An exposed leucine, flanked by arginines and aspartates, marked the helical site on the target, a DUF1484 family protein. The binder was an antibody Fv. All structures were modeled, and the effects on binding are estimates that have not been tested by experiment.

Target sequence: MLQANDIQHRFHLLEQAIGQASQACSAERSVPGELRDSIRRLDLHSDTAKEVLLSQDQPRIHKLMHDMERLSERARQVCINVPHLSAHMRGAVSYMHGQLMELKRDLRINN

Starting design: VH: EVQLVQSGAEVKKPGASVKVSCKASGYTFTSHSMHWVRQAPGQGLEWIGGIITKYGDTYYRRKFQGRVTMTADTSTSTVYMELSSLRSEDTAVYYCARLPDFYFYSGGRSGYWGQGTLVTVSS VL: DVQVTQSPSSLSASVGDRVTITCRSSQSLLSDLDLNALSWYLHKPGKAPQLLIYDASNRASGVPDRFSGSGSGTDFTLTISSLQPEDFATYYCLQGVQPPLTFGQGTKVEIK

In silico complex, binder last:
Amino acid sequence: MLQANDIQHRFHLLEQAIGQASQACSAERSVPGELRDSIRRLDLHSDTAKEVLLSQDQPRIHKLMHDMERLSERARQVCINVPHLSAHMRGAVSYMHGQLMELKRDLRINN
Amino acid sequence: EVQLVQSGAEVKKPGASVKVSCKASGYTFTSHSMHWVRQAPGQGLEWIGGIITKYGDTYYRRKFQGRVTMTADTSTSTVYMELSSLRSEDTAVYYCARLPDFYFYSGGRSGYWGQGTLVTVSS
Amino acid sequence: DVQVTQSPSSLSASVGDRVTITCRSSQSLLSDLDLNALSWYLHKPGKAPQLLIYDASNRASGVPDRFSGSGSGTDFTLTISSLQPEDFATYYCLQGVQPPLTFGQGTKVEIK
């Protein structure tokens, strides 16, 4: 269906954004453990996310999106609170968070 | 079909080490964690630890910290558990298992187990 | 750490009996999420554990419909509606919310 194709495209953008944040984290000279942990857990959740999203198992989709949102918000907070992080790292996290919020909106998941 | 095949039984003396292998097939190895669970005679199931196969990160139950090492080889889809400084109370059947790990992962059914590996530690 | 406690530790039953086993968690397994990270396993001597129920209430593939799981949050129940000869085994619950993953202490179901 049209909604399914849009969701797959949105998820692809999110996967790319997580990959960019992971690269930025690896390139950062001194990355806080909390930021590294958050990005790794986002990457791990995303590895199975396509299967979850295609399952149409709404409770599992809700859990996936909720967990990813909490992790992305944690990463954003670290970027706010640690001023020596590079603009590249902060930009990658901000972009990733935006893509996640777009996917959440497209799935019509409410807080 | 998900399959987990473990190495064979081991007999060890106290103070030695044992390394048990677990070869996975039928799924994307890096998309799930792998866990090790043991059962000593007359006891229940005891979780030892787990490994994030994609990154190699490990999480161990506190009582095994310092004696257990888990590794993963993504090229062979194989996980290893090495337990050192063996004691008689380490005599048990050791299982690898793909368990539901909601902390790191959000998808898929789990609950797939290897056949078990008997490790006997005797003087 | 999250602890889970099973009750009873053992029971004796006859073929055809209805059996219930409970699992209580020290923390909600349903936190902010719509899923309960609780599974049930059957274990017989000499065999690997077998998954019966995942996500608290979903039967695994190939599991007979006499097995059902229920509960949410901290309190969970495994029910065997009509016990069969092959059901004499030890049953375990497992929480998967966070490391360390923890099993209940087990419930041994024995023939009367």

The prefixes H: and L: denote the binder's heavy and light chains, each numbered sequentially; target residues have no prefix. At the start, the heavy-chain loops CDR-H2 and CDR-H3 converged on that leucine, Leu44, while the light-chain loop CDR-L1 lay along the stretch from Pro59 to Asp67.

## Candidate 1

H:Tyr59Arg/L:Asp32Gln seemed to diminish predicted affinity sharply relative to the start. H:Tyr59 in CDR-H2 had made no lasting contact, and L:Asp32 in CDR-L1 had rested against His66. The candidate could not be placed reliably on the target. Both swaps made the binder more positive, which may have suited this arginine-rich site poorly.

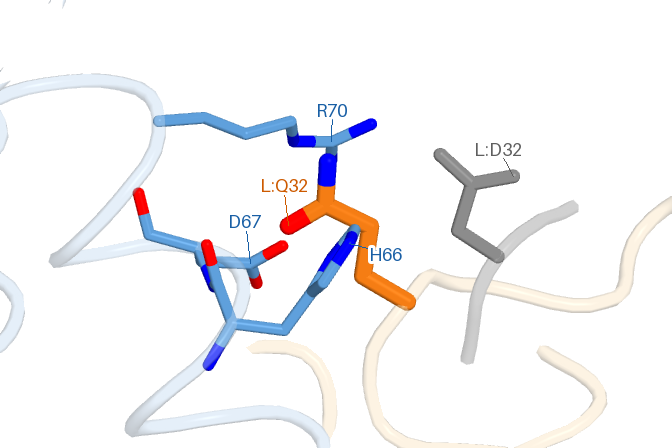
L:Asp32Gln overlaid on the earlier pose, with the old side chain gray, the new one orange, and target His66, Asp67 and Arg70 blue. Each close-up shows one of several predicted models, with close polar atoms joined by dashes; the text follows the consensus of the predictions, so the two can differ.

## Candidate 2

The model suggested that H:Tyr55His/H:Tyr103Asp left affinity far lower than before. H:Tyr55 in CDR-H2 had covered Arg40 and Leu44 and hydrogen-bonded to Asp43, while H:Tyr103 in CDR-H3 had held Arg41 through packing and a backbone hydrogen bond. No dependable binding geometry emerged, possibly because the smaller, more polar replacements offered less packing surface.

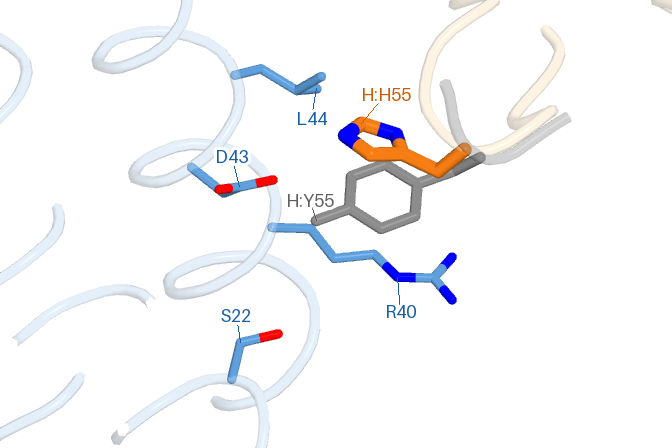
H:Tyr55His superimposed on the earlier pose, near Arg40, Asp43 and Leu44.

## Candidate 3

The H:Asp57Tyr/L:Asp55Trp form was predicted to grip the target much less tightly than the start. H:Asp57 in CDR-H2 had formed a salt bridge with Arg40, which a neutral tyrosine could not reproduce. L:Asp55 in CDR-L2 had only grazed Arg60. The new complex was uncertain, and either lost charge or added bulk could have been responsible.

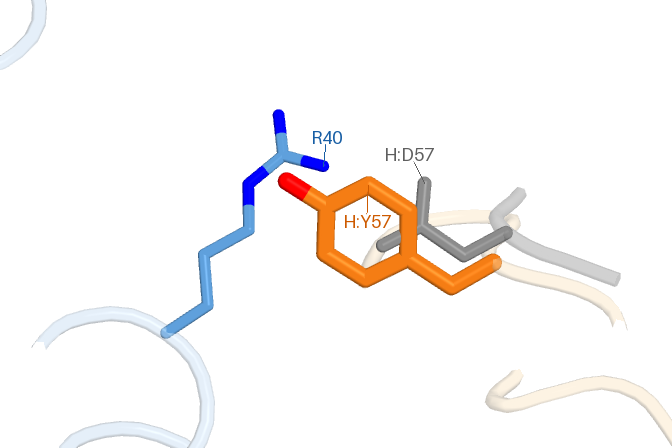
H:Asp57Tyr overlaid on the earlier pose beside Arg40.

## Candidate 4

L:Leu35Thr appeared to enhance modeled affinity greatly. The CDR-L1 leucine had leaned on Pro59, Arg60 and Lys63, whereas threonine hydrogen-bonded to Lys63. Nearby, L:Leu33 gained a backbone hydrogen bond to Lys63 and contact with Leu71, and H:Tyr103 reached Leu44. A small polar side chain probably let the loop settle better against this charged surface. This candidate became the best design so far.

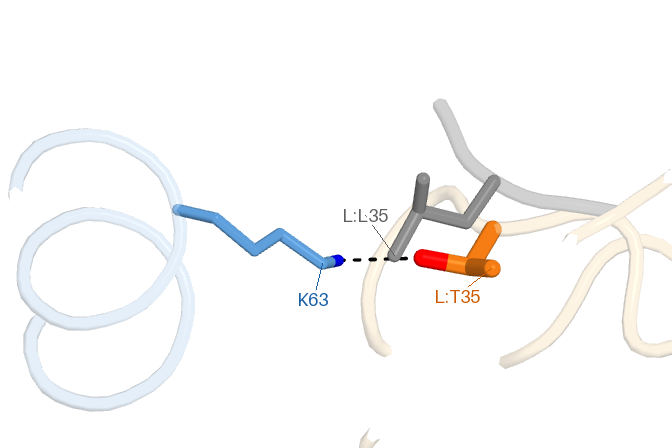
L:Leu35Thr beside Lys63, with the old binder superimposed on the new pose.

## Candidate 5

According to the model, H:Tyr103Val/L:Asp34Pro left affinity far below that of candidate 4. There, H:Tyr103 had lain against Arg41 and Leu44, and L:Asp34 in CDR-L1 had made a hydrogen bond to His66 and a salt bridge to Arg70. The new contacts could not be trusted. Valine may have lacked the ring's reach, or proline may have distorted its loop.

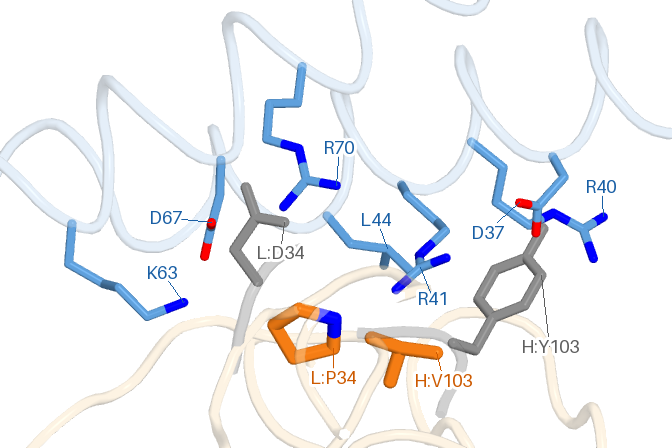
H:Tyr103Val/L:Asp34Pro with target residues including Arg41, Leu44 and Arg70.

## Candidate 6

The H:Ser31Leu/H:Arg109Gln form was expected to grip about as tightly as the best design so far, and was not kept. In CDR-H1, H:Ser31 had touched Asp47 and Thr48, and leucine retained only Asp47. In CDR-H3, H:Arg109 had brushed Thr48, Val52 and Arg60, and glutamine found no steady partner. The lost contacts apparently mattered little, unless the swaps offset each other.

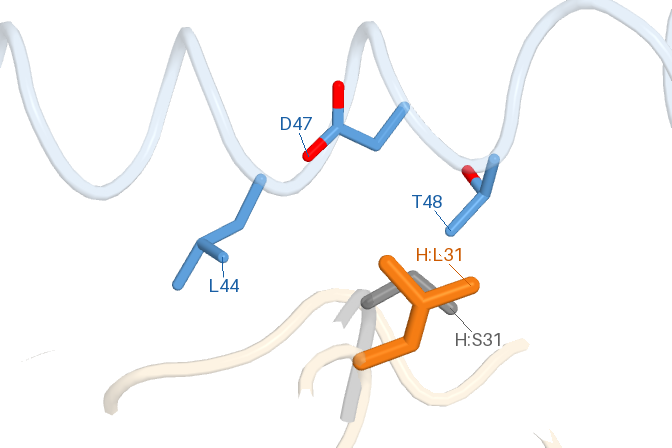
H:Ser31Leu near Leu44, Asp47 and Thr48.

## Candidate 7

L:Leu33Asp seemed to diminish computed affinity severely. The leucine had packed against Asp67 and Leu71 while its backbone bonded to Lys63; with aspartate, the binder found no convincing position. The swap likely removed useful nonpolar contact and may also have introduced repulsion from Asp67.

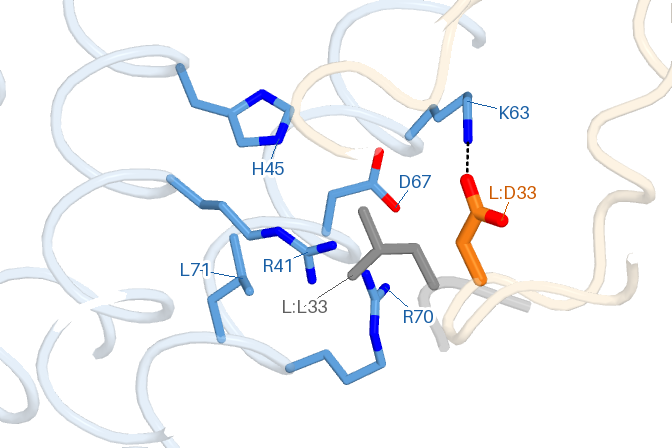
L:Leu33Asp among target residues including Lys63, Asp67 and Leu71.

## Candidate 8

The model indicated that H:Tyr55Gly/L:Asp34Ser left affinity much lower than in candidate 4. Glycine removed the side chain that had engaged Arg40, Asp43 and Leu44, and serine removed the charge that had paired with Arg70. The resulting complex was poorly defined. Loss of the ring was a plausible cause, although neither swap was tested alone.

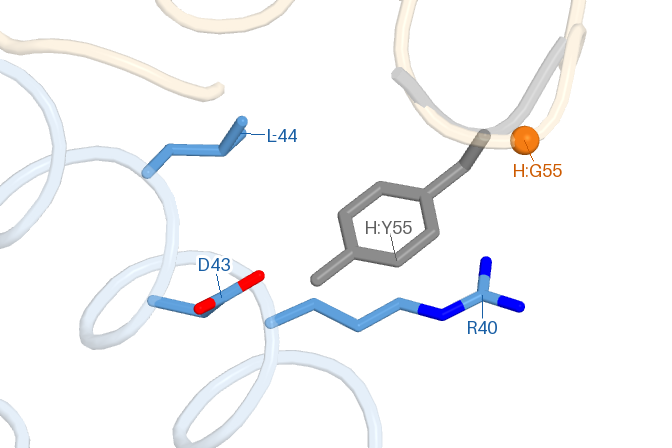
H:Tyr55Gly overlaid on the earlier pose, with Arg40, Asp43 and Leu44.

## Candidate 9

The H:Tyr55Asp/L:Asp32Glu form was predicted to hold the target far less tightly. In the best design so far, L:Asp32 formed salt bridges with Arg41 and Arg74 and a backbone hydrogen bond to Arg70. Glutamate preserved the charge but lengthened the side chain, while H:Tyr55Asp exchanged a ring for an acid near Asp43. Either could have disturbed the fit, but no reliable arrangement was obtained to show how.

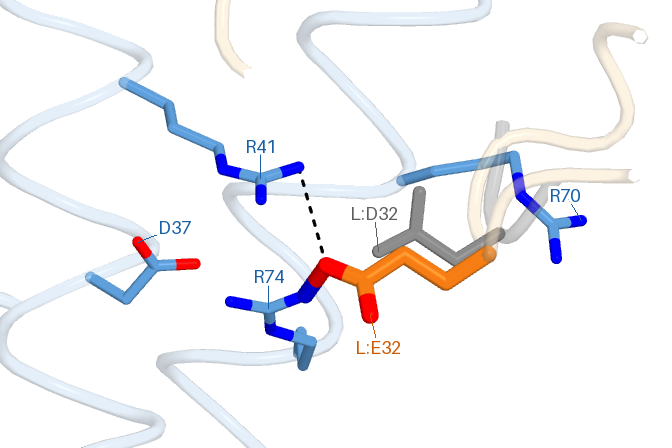
L:Asp32Glu with Asp37, Arg41, Arg70 and Arg74.

## Candidate 10

H:Phe104Tyr/H:Arg109Thr seemed to enhance predicted affinity, and both CDR-H3 swaps were carried forward. H:Phe104 had contacted Leu44 and His45, whereas tyrosine kept only Leu44; threonine gave up the arginine's glancing contacts. Elsewhere, H:His32 gained a hydrogen bond to Glu51, and the backbones of H:Ser31 and H:Tyr103 bonded to Thr48 and His45, respectively. L:Asp34 lost its bond to His66. The benefit may have come from a resettling of the heavy-chain loops, and could not be assigned to either swap.

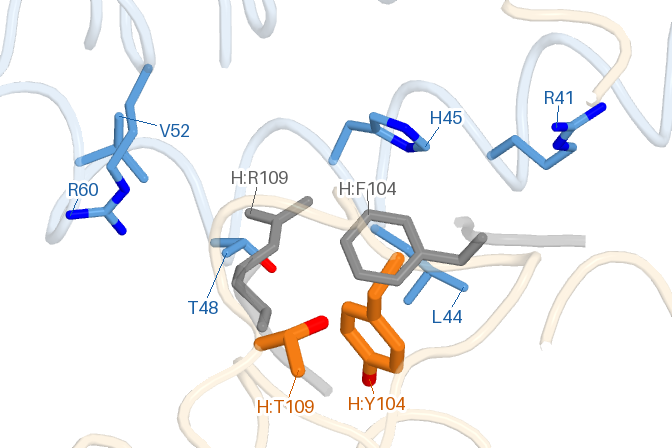
H:Phe104Tyr/H:Arg109Thr with target residues including Leu44, His45, Val52 and Arg60.

## Candidate 11

The model suggested that L:Leu33Asn left affinity far lower than in candidate 10. Leucine had still rested on Asp67 and Leu71, and its replacement gave no trustworthy complex. Because neutral asparagine fared poorly, as aspartate had, lost hydrophobic packing was a likelier explanation at this position than charge repulsion alone.

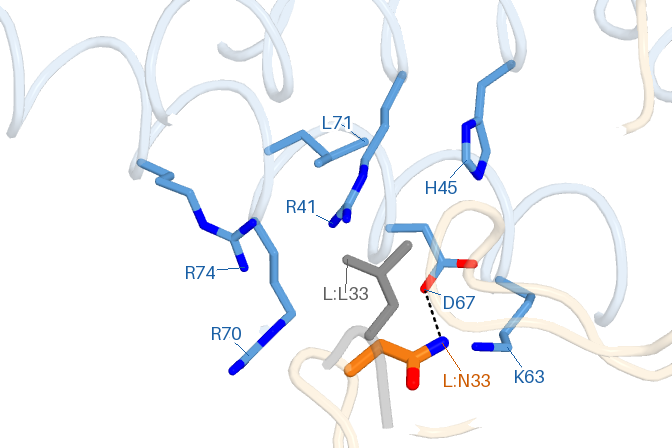
L:Leu33Asn among target residues including Asp67, Arg70 and Leu71.

## Candidate 12

The H:Phe102Tyr/L:Asp34Thr form was computed to grip more tightly and became the best design so far. H:Phe102 in CDR-H3 had offered only a backbone hydrogen bond to Arg41. Tyrosine kept it and added packing and hydrogen bonds with Asp37 and Arg41, as a hydroxyl-bearing ring can. L:Thr34 merely skimmed His66 and Arg70, giving up the salt bridge. H:Ser31 gained a hydrogen bond to the Asp47 backbone, while L:Asp32 lost its backbone bond to Arg70. The tyrosine's contacts may have outweighed the losses, though its effect was not isolated.

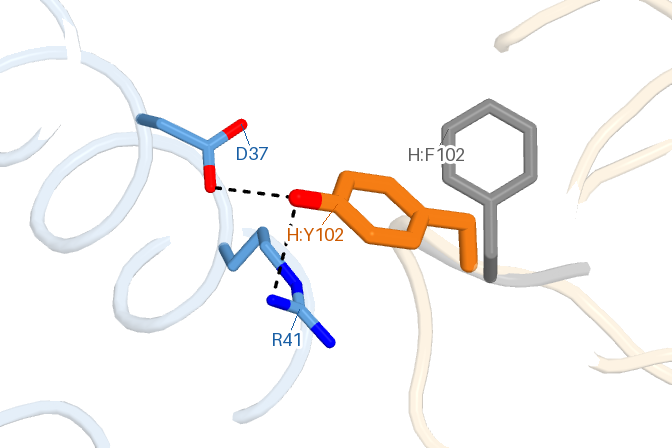
H:Phe102Tyr beside Asp37 and Arg41.

## Candidate 13

H:Tyr55Val/H:Tyr102Leu appeared to diminish modeled affinity greatly relative to candidate 12. H:Val55 scarcely reached Arg40 and no longer engaged Asp43 or Leu44. H:Leu102 lost the hydrogen bonds to Asp37 and Arg41, making only faint contact with Arg41 and His45. The bond from H:Ser31 to the Asp47 backbone also disappeared. Hydrophobicity alone apparently could not replace tyrosine's reach and hydroxyl at one or both positions.

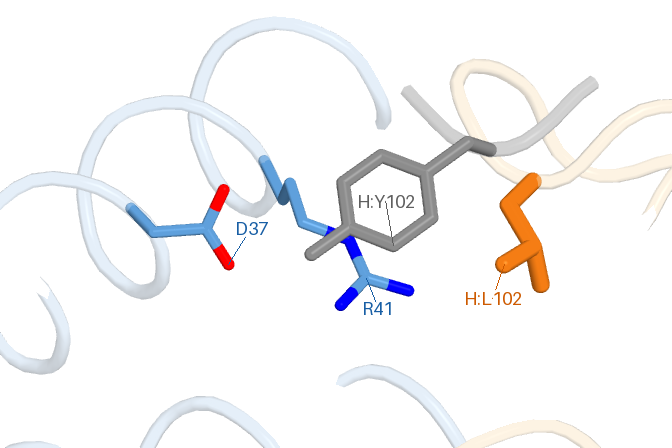
H:Tyr102Leu beside Asp37 and Arg41.

## Candidate 14

In the model, H:Ser31Asn left affinity far below that of the best design so far. Serine had nestled against Asp47, bonding to that residue's backbone through its hydroxyl and to Thr48 through its own backbone. With asparagine, the binder's placement became uncertain. Size alone was a doubtful explanation, since leucine had been tolerated in candidate 6, but the position may have grown more selective once these hydrogen bonds had formed.

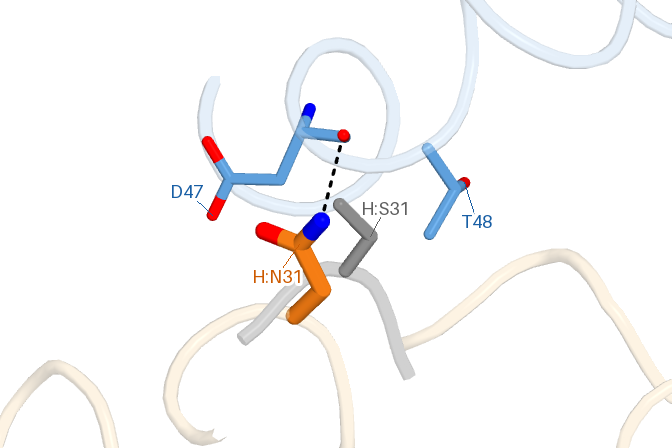
H:Ser31Asn near Asp47 and Thr48.

## The final design and the target's preferences

Candidate 12 was the best overall, with predicted binding far better than at the start. It carried H:Phe102Tyr/H:Phe104Tyr/H:Arg109Thr/L:Asp34Thr/L:Leu35Thr.

Final design: VH: EVQLVQSGAEVKKPGASVKVSCKASGYTFTSHSMHWVRQAPGQGLEWIGGIITKYGDTYYRRKFQGRVTMTADTSTSTVYMELSSLRSEDTAVYYCARLPDYYYYSGGTSGYWGQGTLVTVSS VL: DVQVTQSPSSLSASVGDRVTITCRSSQSLLSDLTTNALSWYLHKPGKAPQLLIYDASNRASGVPDRFSGSGSGTDFTLTISSLQPEDFATYYCLQGVQPPLTFGQGTKVEIK

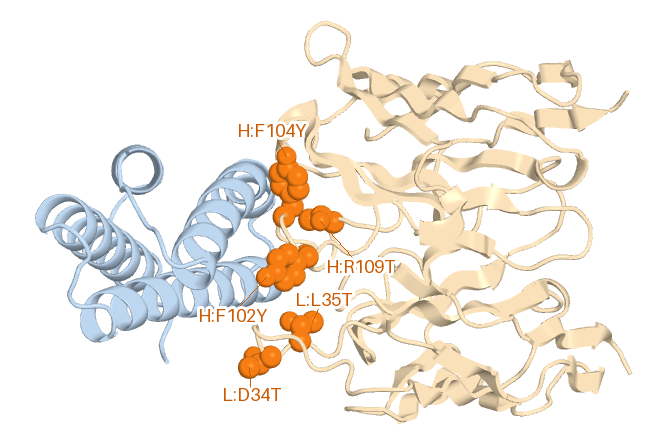
The whole final complex, with the target pale blue, the binder pale orange, and side chains that differ from the start as orange spheres.

The predictions favored an aromatic cover over Leu44, supplied by H:Tyr55, H:Tyr103 and H:Tyr104 alongside H:Ile52, and a nonpolar L:Leu33 against Leu71. H:Tyr102 engaged Asp37 and Arg41, while H:Tyr105 spanned the surface from His45 to Leu64. Complementary charges surrounded this core: H:Lys54 with Asp43 and Asp47, H:Asp57 with Arg40, H:Arg98 with Glu51, and L:Asp32 with Arg41 and Arg74. Small hydroxyl side chains were preferred at L:Thr35, facing Lys63, and H:Ser31, facing Asp47, whereas the charges of L:Asp34 and H:Arg109 appeared dispensable.

Single swaps argued against polar replacements for L:Leu33, leucine in place of L:Thr35, and asparagine in place of H:Ser31. Paired swaps suggested, less directly, that a binder should also avoid losing the rings of H:Tyr55, H:Tyr102 and H:Tyr103 or altering the short acidic side chains of H:Asp57 and L:Asp32.